# Fitting a nanobody to the strands of MipA

A binder for this site on MipA, a structural protein from Pseudomonas, faces mixed chemistry. The target's strands interleave charged side chains with small polar and hydrophobic ones, and a nearby loop is acidic. Covering such a surface means burying nonpolar groups without stranding charges away from water.

Target sequence: MLRSLCLSLTSCCLFLPSDSVHAEDWRYSLRAGAASVPRYSGSDERVVAPLLDGEIVSPYGFFLDSEKGLGWAFDEDDFGLSVYIGASDTRKDRKTGFKGSDDLNGMGSIKSRPVLGLDGTYHMGPIILGASYEHALEEDDEAHDTGSAWNRLKLSISAPFYEGDYGKVVGGLNSQFGDSNYMRTWYGVSAGQASRSQFRAYDTKGGLVSRGADLTWSLPINDHWSVSTVLAVQYLGKEAADSPIVEQRMQTSVAGQVVYNF

Starting nanobody: QVQLVESGGGSVQAGGSLRLSCAASGSTGNINTMGWYRQAPGKQRELVAAIARSGRTKYADFVKGRFTISRDNAKNTVYLQMNSLKPEDTAVYYCKARASLTLDFENVWEYWGQGTQVTVSS

Predicted starting complex, target first:
């Protein structure tokens, strides 16, 4: 009766196969909370910033996510994979709301740019291996004196340490790597930046950005609500830590979120 | 918390059929994979069949086309149709659900049912 009515009413919405897809097969979530983080990577200043995130996932694995952007995910037994197009983080060269620091005055701000991302995970019993790769597209960033495309890679290993009446705790270790353009973007000081800021010029090579550890606590409350808390530390690698903009080598974060699943 | 409730187990003669059901309740929104495992006395628990939210299935080699797994995503229920049962299929059958919050494949929850006995007589 209603295939033609559904098609005419939903022509702007979906390209999904009509015979196997129902609205209830889609997943929707909203997340809200707060995080205490350094004002920038290497900062000794902290800020409490709000978190508001959302996610839509189709039954076939296509997704729209506020953190990753638009992509596709595949999850089979022990192996998970996602590919996506998203946006990179930013850094302000002055204290602005929940970002930046006046310590960076004269450095220029780093603007968000399109990224191409690839994430993979593999479960070896209780042990979880992860790899995450992002490629940021070239951008003309006159204020920052850099616009070169950059690449970063994160490798991780994690495992659950607790699972019981009070939720689940997963602990992990990671190493993060960047190419020379990544390191120059986030930790370099060009001659122009040095002339406009309090910092000496600093050139850097690609390599280790940081090593880190994290703990994630999560607790499903009911059919819709859950809570999570993340504690994370990142110890900046030598090339990053030697940057004059780095005030503190140990970077810590704590975040708490309430999650609603429709 | 996710709770899994199995049903459909029991005794049957060799060559007979049983249909197992496993309904998930609680925080079910992020269940990606559901499946069945079995454990005979003195043996390790082994995979029988699994099915993803997409409908993609995986079967153990010993199934040899005798069992069919299916799921109803709206009801968060997985079914195992077991045909041509053999005495060596006698075991406790456990439902398993695997979930992660959103696209966080590193934070995976595994939930198990209490098990249902399947006994196949010669």
């Amino acid at each position: 009766m209603l295939r033609s009515l559904c098609l005419s009413l939903t022509s702007c919405c979906l390209f999904l196969p009509s015979d196997s897809v129902h609205a209830e097969d889609w997943r929707y979530s909203l997340r809200a909370g707060a995080a205490s983080v350094p004002r920038y990577s290497g900062s000794d200043e902290r800020v409490v910033a709000p978190l508001l995130d959302g996610e839509i996932v189709s039954p076939y694995g296509f997704f729209l996510d506020s953190e990753k952007g638009l992509g596709w995910a595949f999850d089979e037994d022990d192996f998970g994979l996602s590919v996506y197009i998203g946006a990179s983080d930013t850094r302000k060269d002055r204290k602005t709301g929940f970002k930046g620091s006046d310590d960076l005055n004269g450095m220029g701000s780093i603007k968000s740019r399109p990224v191409l991302g690839l994430d993979g995970t593999y479960h070896m019993g209780p042990i979880i291996l992860g790899a995450s790769y992002e490629h940021a597209l070239e951008e003309d960033d006159e204020a920052h004196d850099t616009g070169s495309a950059w690449n970063r890679l994160k490798l991780s290993i994690s495992a659950p340490f607790y699972e019981g009446d009070y939720g689940k705790v997963v602990g992990g270790l990671n190493s993060q790597f960047g190419d020379s353009n990544y390191m120059r973007t986030w930790y370099g000081v060009s001659a122009g930046q040095a002339s406009r800021s309090q910092f000496r010029a600093y050139d850097t090579k690609g390599g280790l950005v940081s090593r880190g550890a994290d703990l994630t606590w999560s607790l499903p409350i009911n059919d819709h609500w859950s809570v999570s808390t993340v504690l994370a530390v990142q110890y900046l690698g030598k090339e990053a830590a030697d940057s004059p903009i780095v005030e503190q080598r140990m970077q810590t974060s704590v975040a708490g979120q309430v999650v609603y699943n429709f | 918390q996710v709770q899994l409730v199995e049903s459909g187990g029991g005794s049957v003669q060799a060559g007979g059929s049983l249909r197992l059901s496993c309904a998930a309740s609680g925080s079910t929104g992020n269940i990606n994979t559901m499946g069945w495992y079995r454990q005979a006395p003195g043996k390790q628990r082994e995979l029988v069949a699994a099915i993803a939210r997409s409908g993609r299935t995986k079967y153990a080699d010993f199934v040899k086309g005798r069992f069919t797994i299916s799921r109803d995503n709206a009801k968060n229920t997985v079914y195992l149709q077991m045909n041509s049962l053999k005495p060596e299929d006698t075991a406790v059958y456990y439902c398993k659900a695997r979930a992660s919050l959103t696209l966080d494949f590193e934070n995976v929850w595994e939930y198990w049912g209490q098990g249902t006995q399947v006994t196949v007589s010669s």

None of these binders has been made or assayed, and all structures and outcomes are computed. Numbering is sequential along each chain rather than following an antibody scheme. Mutations are always in the binder, and each step is compared with the template, the best design so far.

## Step 1. N30R/W109F

Binder N30, in CDR1, grazes target R27 and N261. W109, in CDR3, rests against target E163, G167, K168, S218 and P220. How does the variant bind compared with the template?

Result: It is predicted to bind much more weakly, and the template stays. No reliable complex emerges. A smaller ring at 109 or a positive charge near target R27 could be responsible.

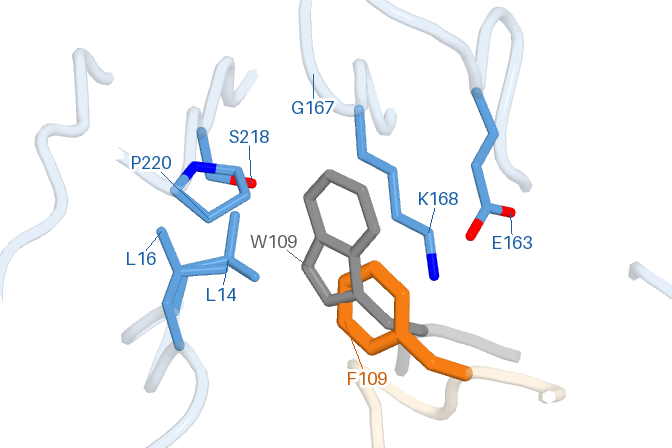
W109F near target E163, K168, S218 and P220, with the old side chain gray, the new one orange and target residues blue. These views use one predicted model apiece and draw its polar contacts as dashes; only those that persist from model to model count as bonds in the text.

## Step 2. T102F

Binder T102, in CDR3, only brushes target R31 and E55. How does predicted affinity change?

Result: It rises, and T102F joins the template. F102 lies against target S29, L30, R31, E55 and V259, while binder S100 gains a hydrogen bond to the backbone of target R27. The ring probably covers surface that threonine leaves open, including the nonpolar stems of charged side chains.

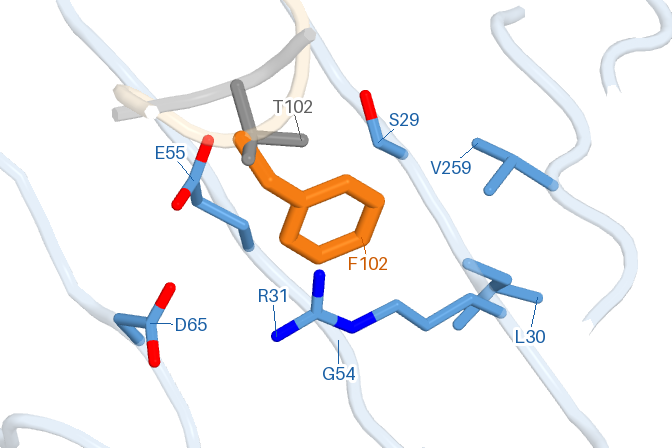
T102F among target S29, L30, R31, E55 and V259.

## Step 3. F105Y/E106D/E110A

In CDR3, F105 touches target A73, D75, G80 and T121, and its backbone hydrogen-bonds to H123. Binder E106 contacts target I128 and hydrogen-bonds to S156, while binder E110 has no steady partner. Claim: this variant binds better. Agree or disagree?

Result: Disagree; predicted binding is far worse, and the template stands. The variant has no dependable placement, so contacts cannot show which mutation matters.

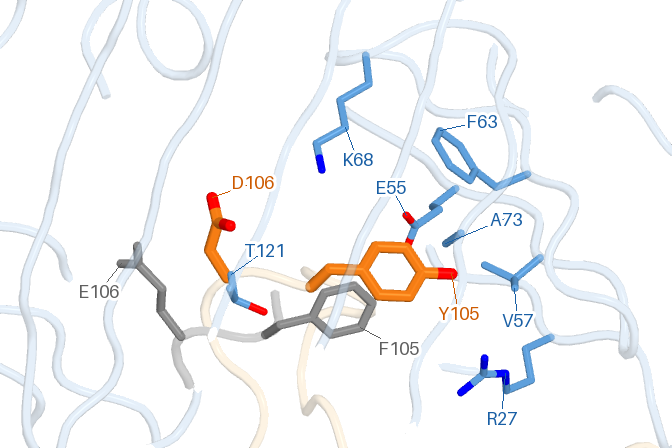
F105Y/E106D with target E55, F63, K68, A73 and T121.

## Step 4. R56Y/E106P/N107V

Binder R56, in CDR2, lies against target F74 and forms a salt bridge with E76. In CDR3, E106 contacts target I128 and S156, and N107 hydrogen-bonds to target S218. How does the variant compare with the template?

Result: It is predicted to bind more tightly, and all three mutations are kept. Y56 still covers target F74 and E76, P106 meets target T216, and V107 nestles against target K168, V170, T216 and S218. Binder K96 gains a salt bridge to target D77, while binder R98 loses one to target D75. Nonpolar contact may outweigh the surrendered polar bonds, though no single mutation can take the credit.

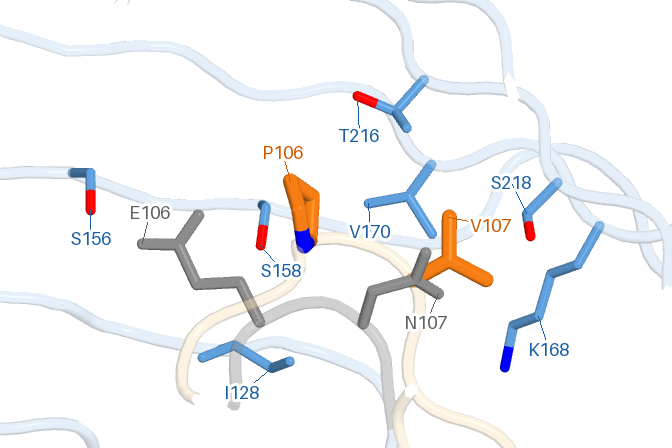
E106P/N107V beside target K168, V170, T216 and S218.

## Step 5. A50H/F102E/W109Q

Binder A50, in CDR2, touches target D77. F102 covers the target patch around R31, E55 and V259, and W109 rests on target K168 and P220. What happens to predicted affinity?

Result: It falls sharply, with no trustworthy complex, and the template stays. Two aromatic contacts go at once, and an acid at 102 could be repelled by target E55. The individual costs are unknown.

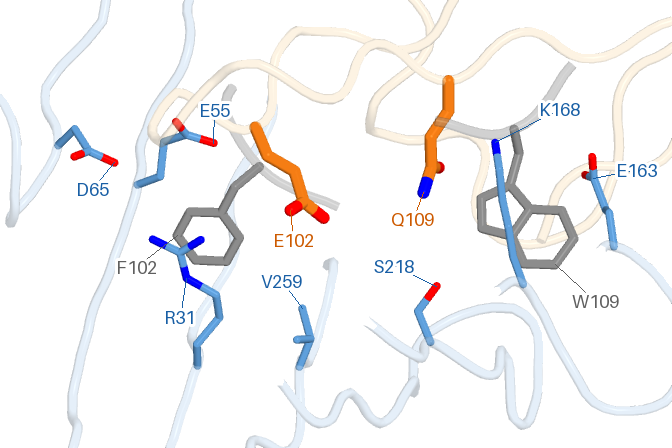
F102E/W109Q with target R31, E55, K168 and V259.

## Step 6. L103I

Binder L103, in CDR3, touches target E55, V57, F63 and A73, and its backbone hydrogen-bonds to E55. Claim: isoleucine makes a better binder. Agree or disagree?

Result: Disagree; predicted binding is about equal, so leucine stays. I103 keeps the backbone bond and the contact with target F63, exchanging V57 and A73 for K68. The position appears to tolerate a differently branched hydrophobe of the same size.

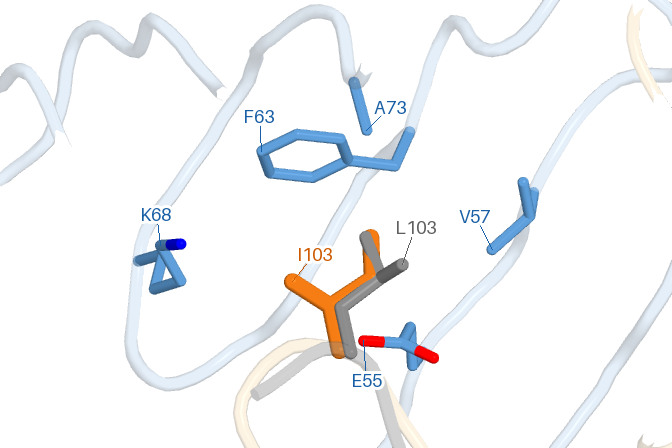
L103I among target E55, V57, F63, K68 and A73.

## Step 7. N30D/L103P

Binder N30 now hydrogen-bonds to target N261. L103 contacts target V57 and F63 and makes its backbone bond to E55. How does this variant bind relative to the template?

Result: It is expected to bind far more weakly and is set aside, having no reliable placement. Proline lacks a backbone NH and restricts the loop, which could disrupt the pairing with target E55. The new charge at 30 may also contribute.

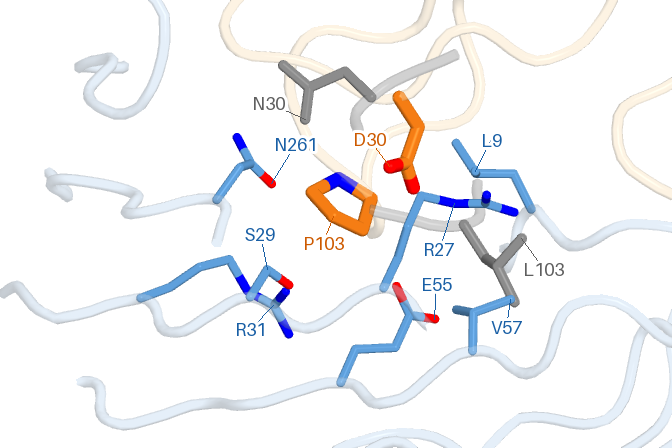
N30D/L103P with target R27, E55, V57 and N261.

## Step 8. N30T/R53S/Y56V

Binder N30 bonds to target N261. In CDR2, R53 skims target E24 through R27 and P59, while Y56 covers target F74 and E76. Which way does predicted affinity move?

Result: It falls, and the template is retained. T30 touches target R27 instead of N261, S53 makes only glancing contacts, and V56 reaches target F74 but not E76. Binder N32, S100 and L101 lose hydrogen bonds to target R27, suggesting that the loops sit less well against that strand.

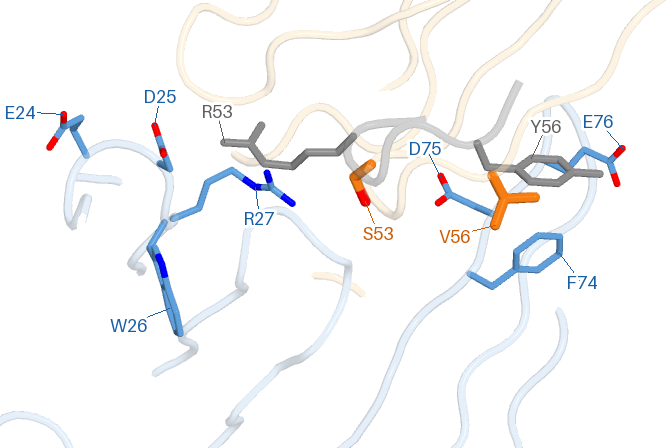
R53S/Y56V near target R27, F74, D75 and E76.

## Step 9. R98Y

Binder R98, in CDR3, forms a salt bridge with target D78, hydrogen-bonds to the backbone of D77 and leans on H123. Claim: tyrosine improves binding. Agree or disagree?

Result: Disagree; computed binding is far worse, so arginine stays. Y98 merely grazes target D78 and H123, and CDR1 loses hydrogen bonds to target N261 and R27 while gaining one to E55. This lone mutation suggests that the acidic loop needs a long, positive partner.

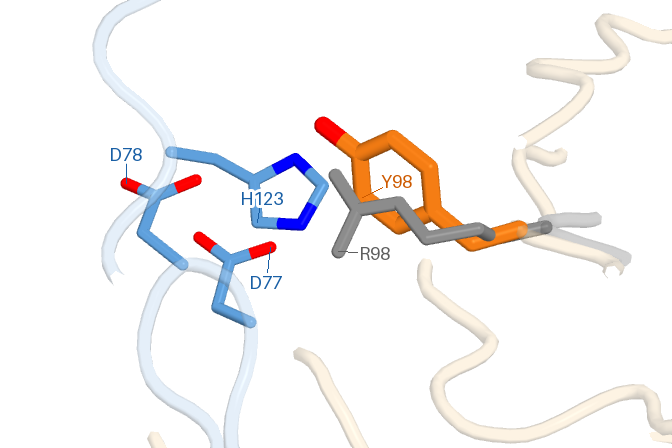
R98Y beside target D77, D78 and H123.

## Step 10. R53K/Y56M

Binder R53 lightly touches the target around R27 and P59, and Y56 spans target F74 and E76. How does the variant compare with the template?

Result: It is predicted to bind more weakly and is dropped. K53 remains loosely engaged, M56 touches only target F74, and CDR1 again loses its bonds to target N261 and R27. Like valine, methionine misses target E76, which hints that tyrosine's reach matters, but position 53 changes in both cases.

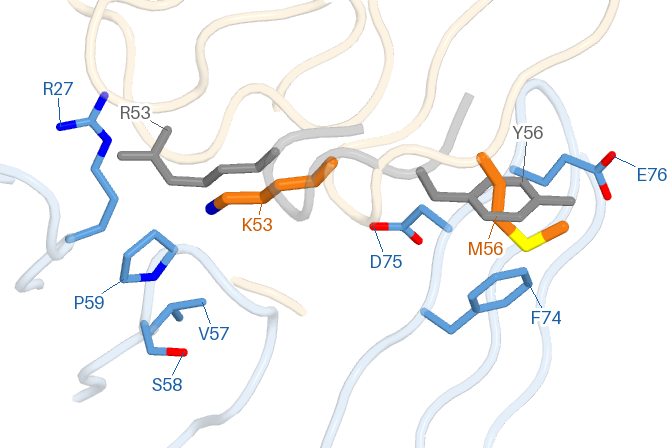
R53K/Y56M near target R27, P59, F74 and E76.

## Step 11. Y56Q/F102E/L103H

Binder Y56 covers target F74 and E76, F102 lies across target R31, E55 and V259, and L103 meets target V57 and F63. How does predicted affinity respond?

Result: It drops steeply, leaving the template in place. No credible complex forms in the prediction, plausibly because three largely nonpolar side chains become polar ones that cost more to bury.

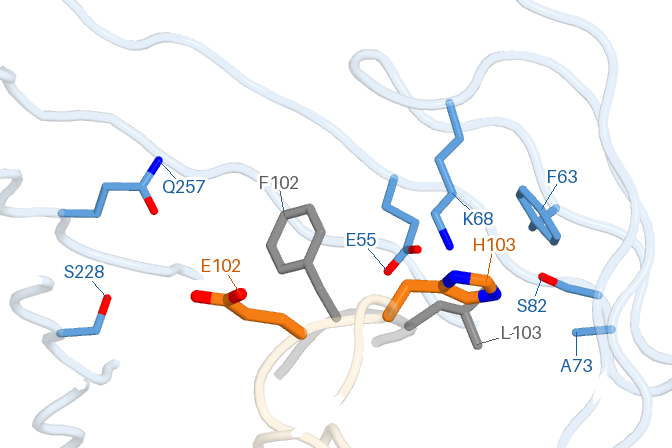
F102E/L103H with target E55, F63, K68 and A73.

## Step 12. G29Y/F102D/W109I

Binder G29, in CDR1, brushes target R27. F102 covers target R31, E55 and V259, and W109 rests on target K168 and P220. Claim: this variant binds better. Agree or disagree?

Result: Disagree; it is predicted to be far worse and is discarded. Its placement is uncertain. Every variant with an acid at 102 has fared badly, though lost bulk at 109 or crowding at 29 could also matter here.

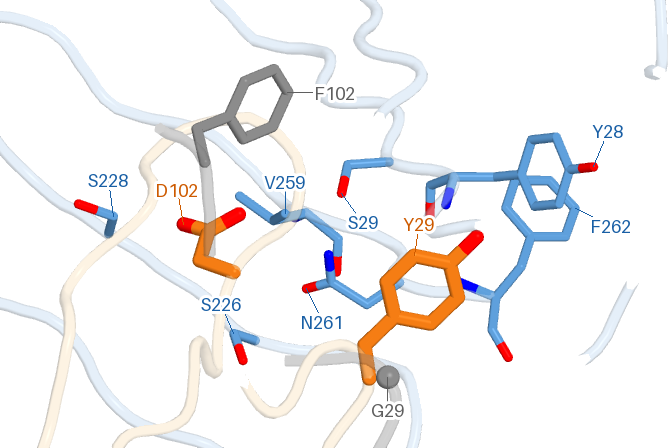
G29Y/F102D, laid onto the template's pose, with target Y28, S29, V259 and N261.

## Step 13. F105L/P106R

Binder F105 now sits against target S218 and S228, and P106 touches target T216. How does the variant bind compared with the template?

Result: It is predicted to bind much more weakly, and the template stays. R106 gains a salt bridge to target D214 and a hydrogen bond to S158. L105 moves to target D75, G80 and T121, where F105 sat in the starting design, and binder R98 switches from target D78 back to D75. The loop seems to revert to its earlier arrangement, at a cost the new bonds do not repay.

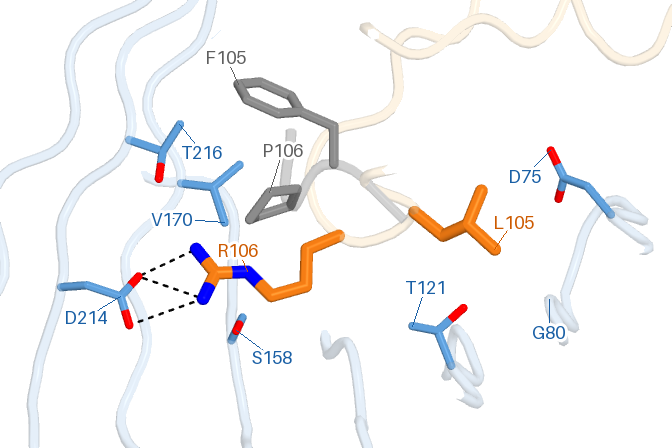
F105L/P106R, with the old binder laid onto the new pose, near target D75, T121, D214 and T216.

## Step 14. G29S/F105W

Binder G29 grazes target R27, and F105 contacts target S218 and S228. What is the change in predicted affinity?

Result: It rises, and both mutations are kept. W105 lies against target R31, S228 and V259 and hydrogen-bonds to S218. Binder S29 makes a backbone hydrogen bond with target R27, although binder N30 loses its bond to target N261. Tryptophan's broad ring and NH plausibly suit this partly polar patch, but the two mutations are never separated.

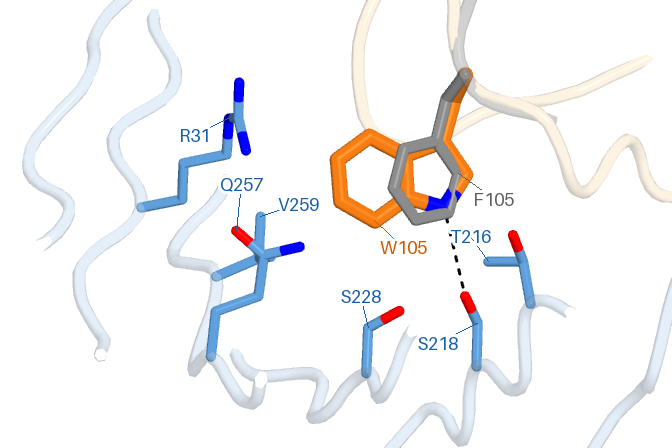
F105W among target R31, S218, S228 and V259.

## What this target wants

The best design carries G29S/R56Y/T102F/F105W/E106P/N107V. Its interface is modelled with confidence, and it is predicted to bind far better than the starting nanobody.

Final nanobody: QVQLVESGGGSVQAGGSLRLSCAASGSTSNINTMGWYRQAPGKQRELVAAIARSGYTKYADFVKGRFTISRDNAKNTVYLQMNSLKPEDTAVYYCKARASLFLDWPVVWEYWGQGTQVTVSS

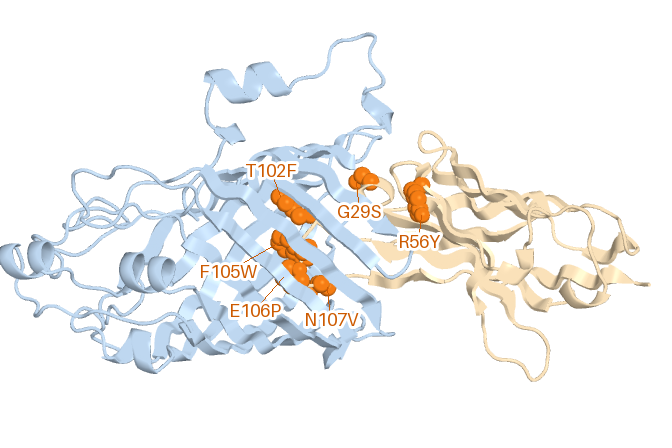
The final complex, with the target pale blue, the binder pale orange and side chains that differ from the start as orange spheres.

The predictions favor a largely hydrophobic CDR3 spread across the target's strands, anchored by backbone hydrogen bonds to target R27, E55, K168 and N261. Single mutations give the firmest guidance: phenylalanine at binder 102 over target R31, E55 and V259, leucine or isoleucine at 103 against target F63, and arginine at 98 facing target D77 and D78.

Combined mutations suggest tryptophan at binder 105, compact proline and valine at 106 and 107 near target T216, tyrosine at 56 across target F74 and E76, and serine at 29. They also favor retaining binder N30, R53 and W109, though none is changed alone.

The predictions argue against losing the positive charge at 98 and, less directly, against acids at 102, proline or histidine at 103, and smaller side chains at 109. An added salt bridge is no guarantee of better predicted binding when the loop around it shifts.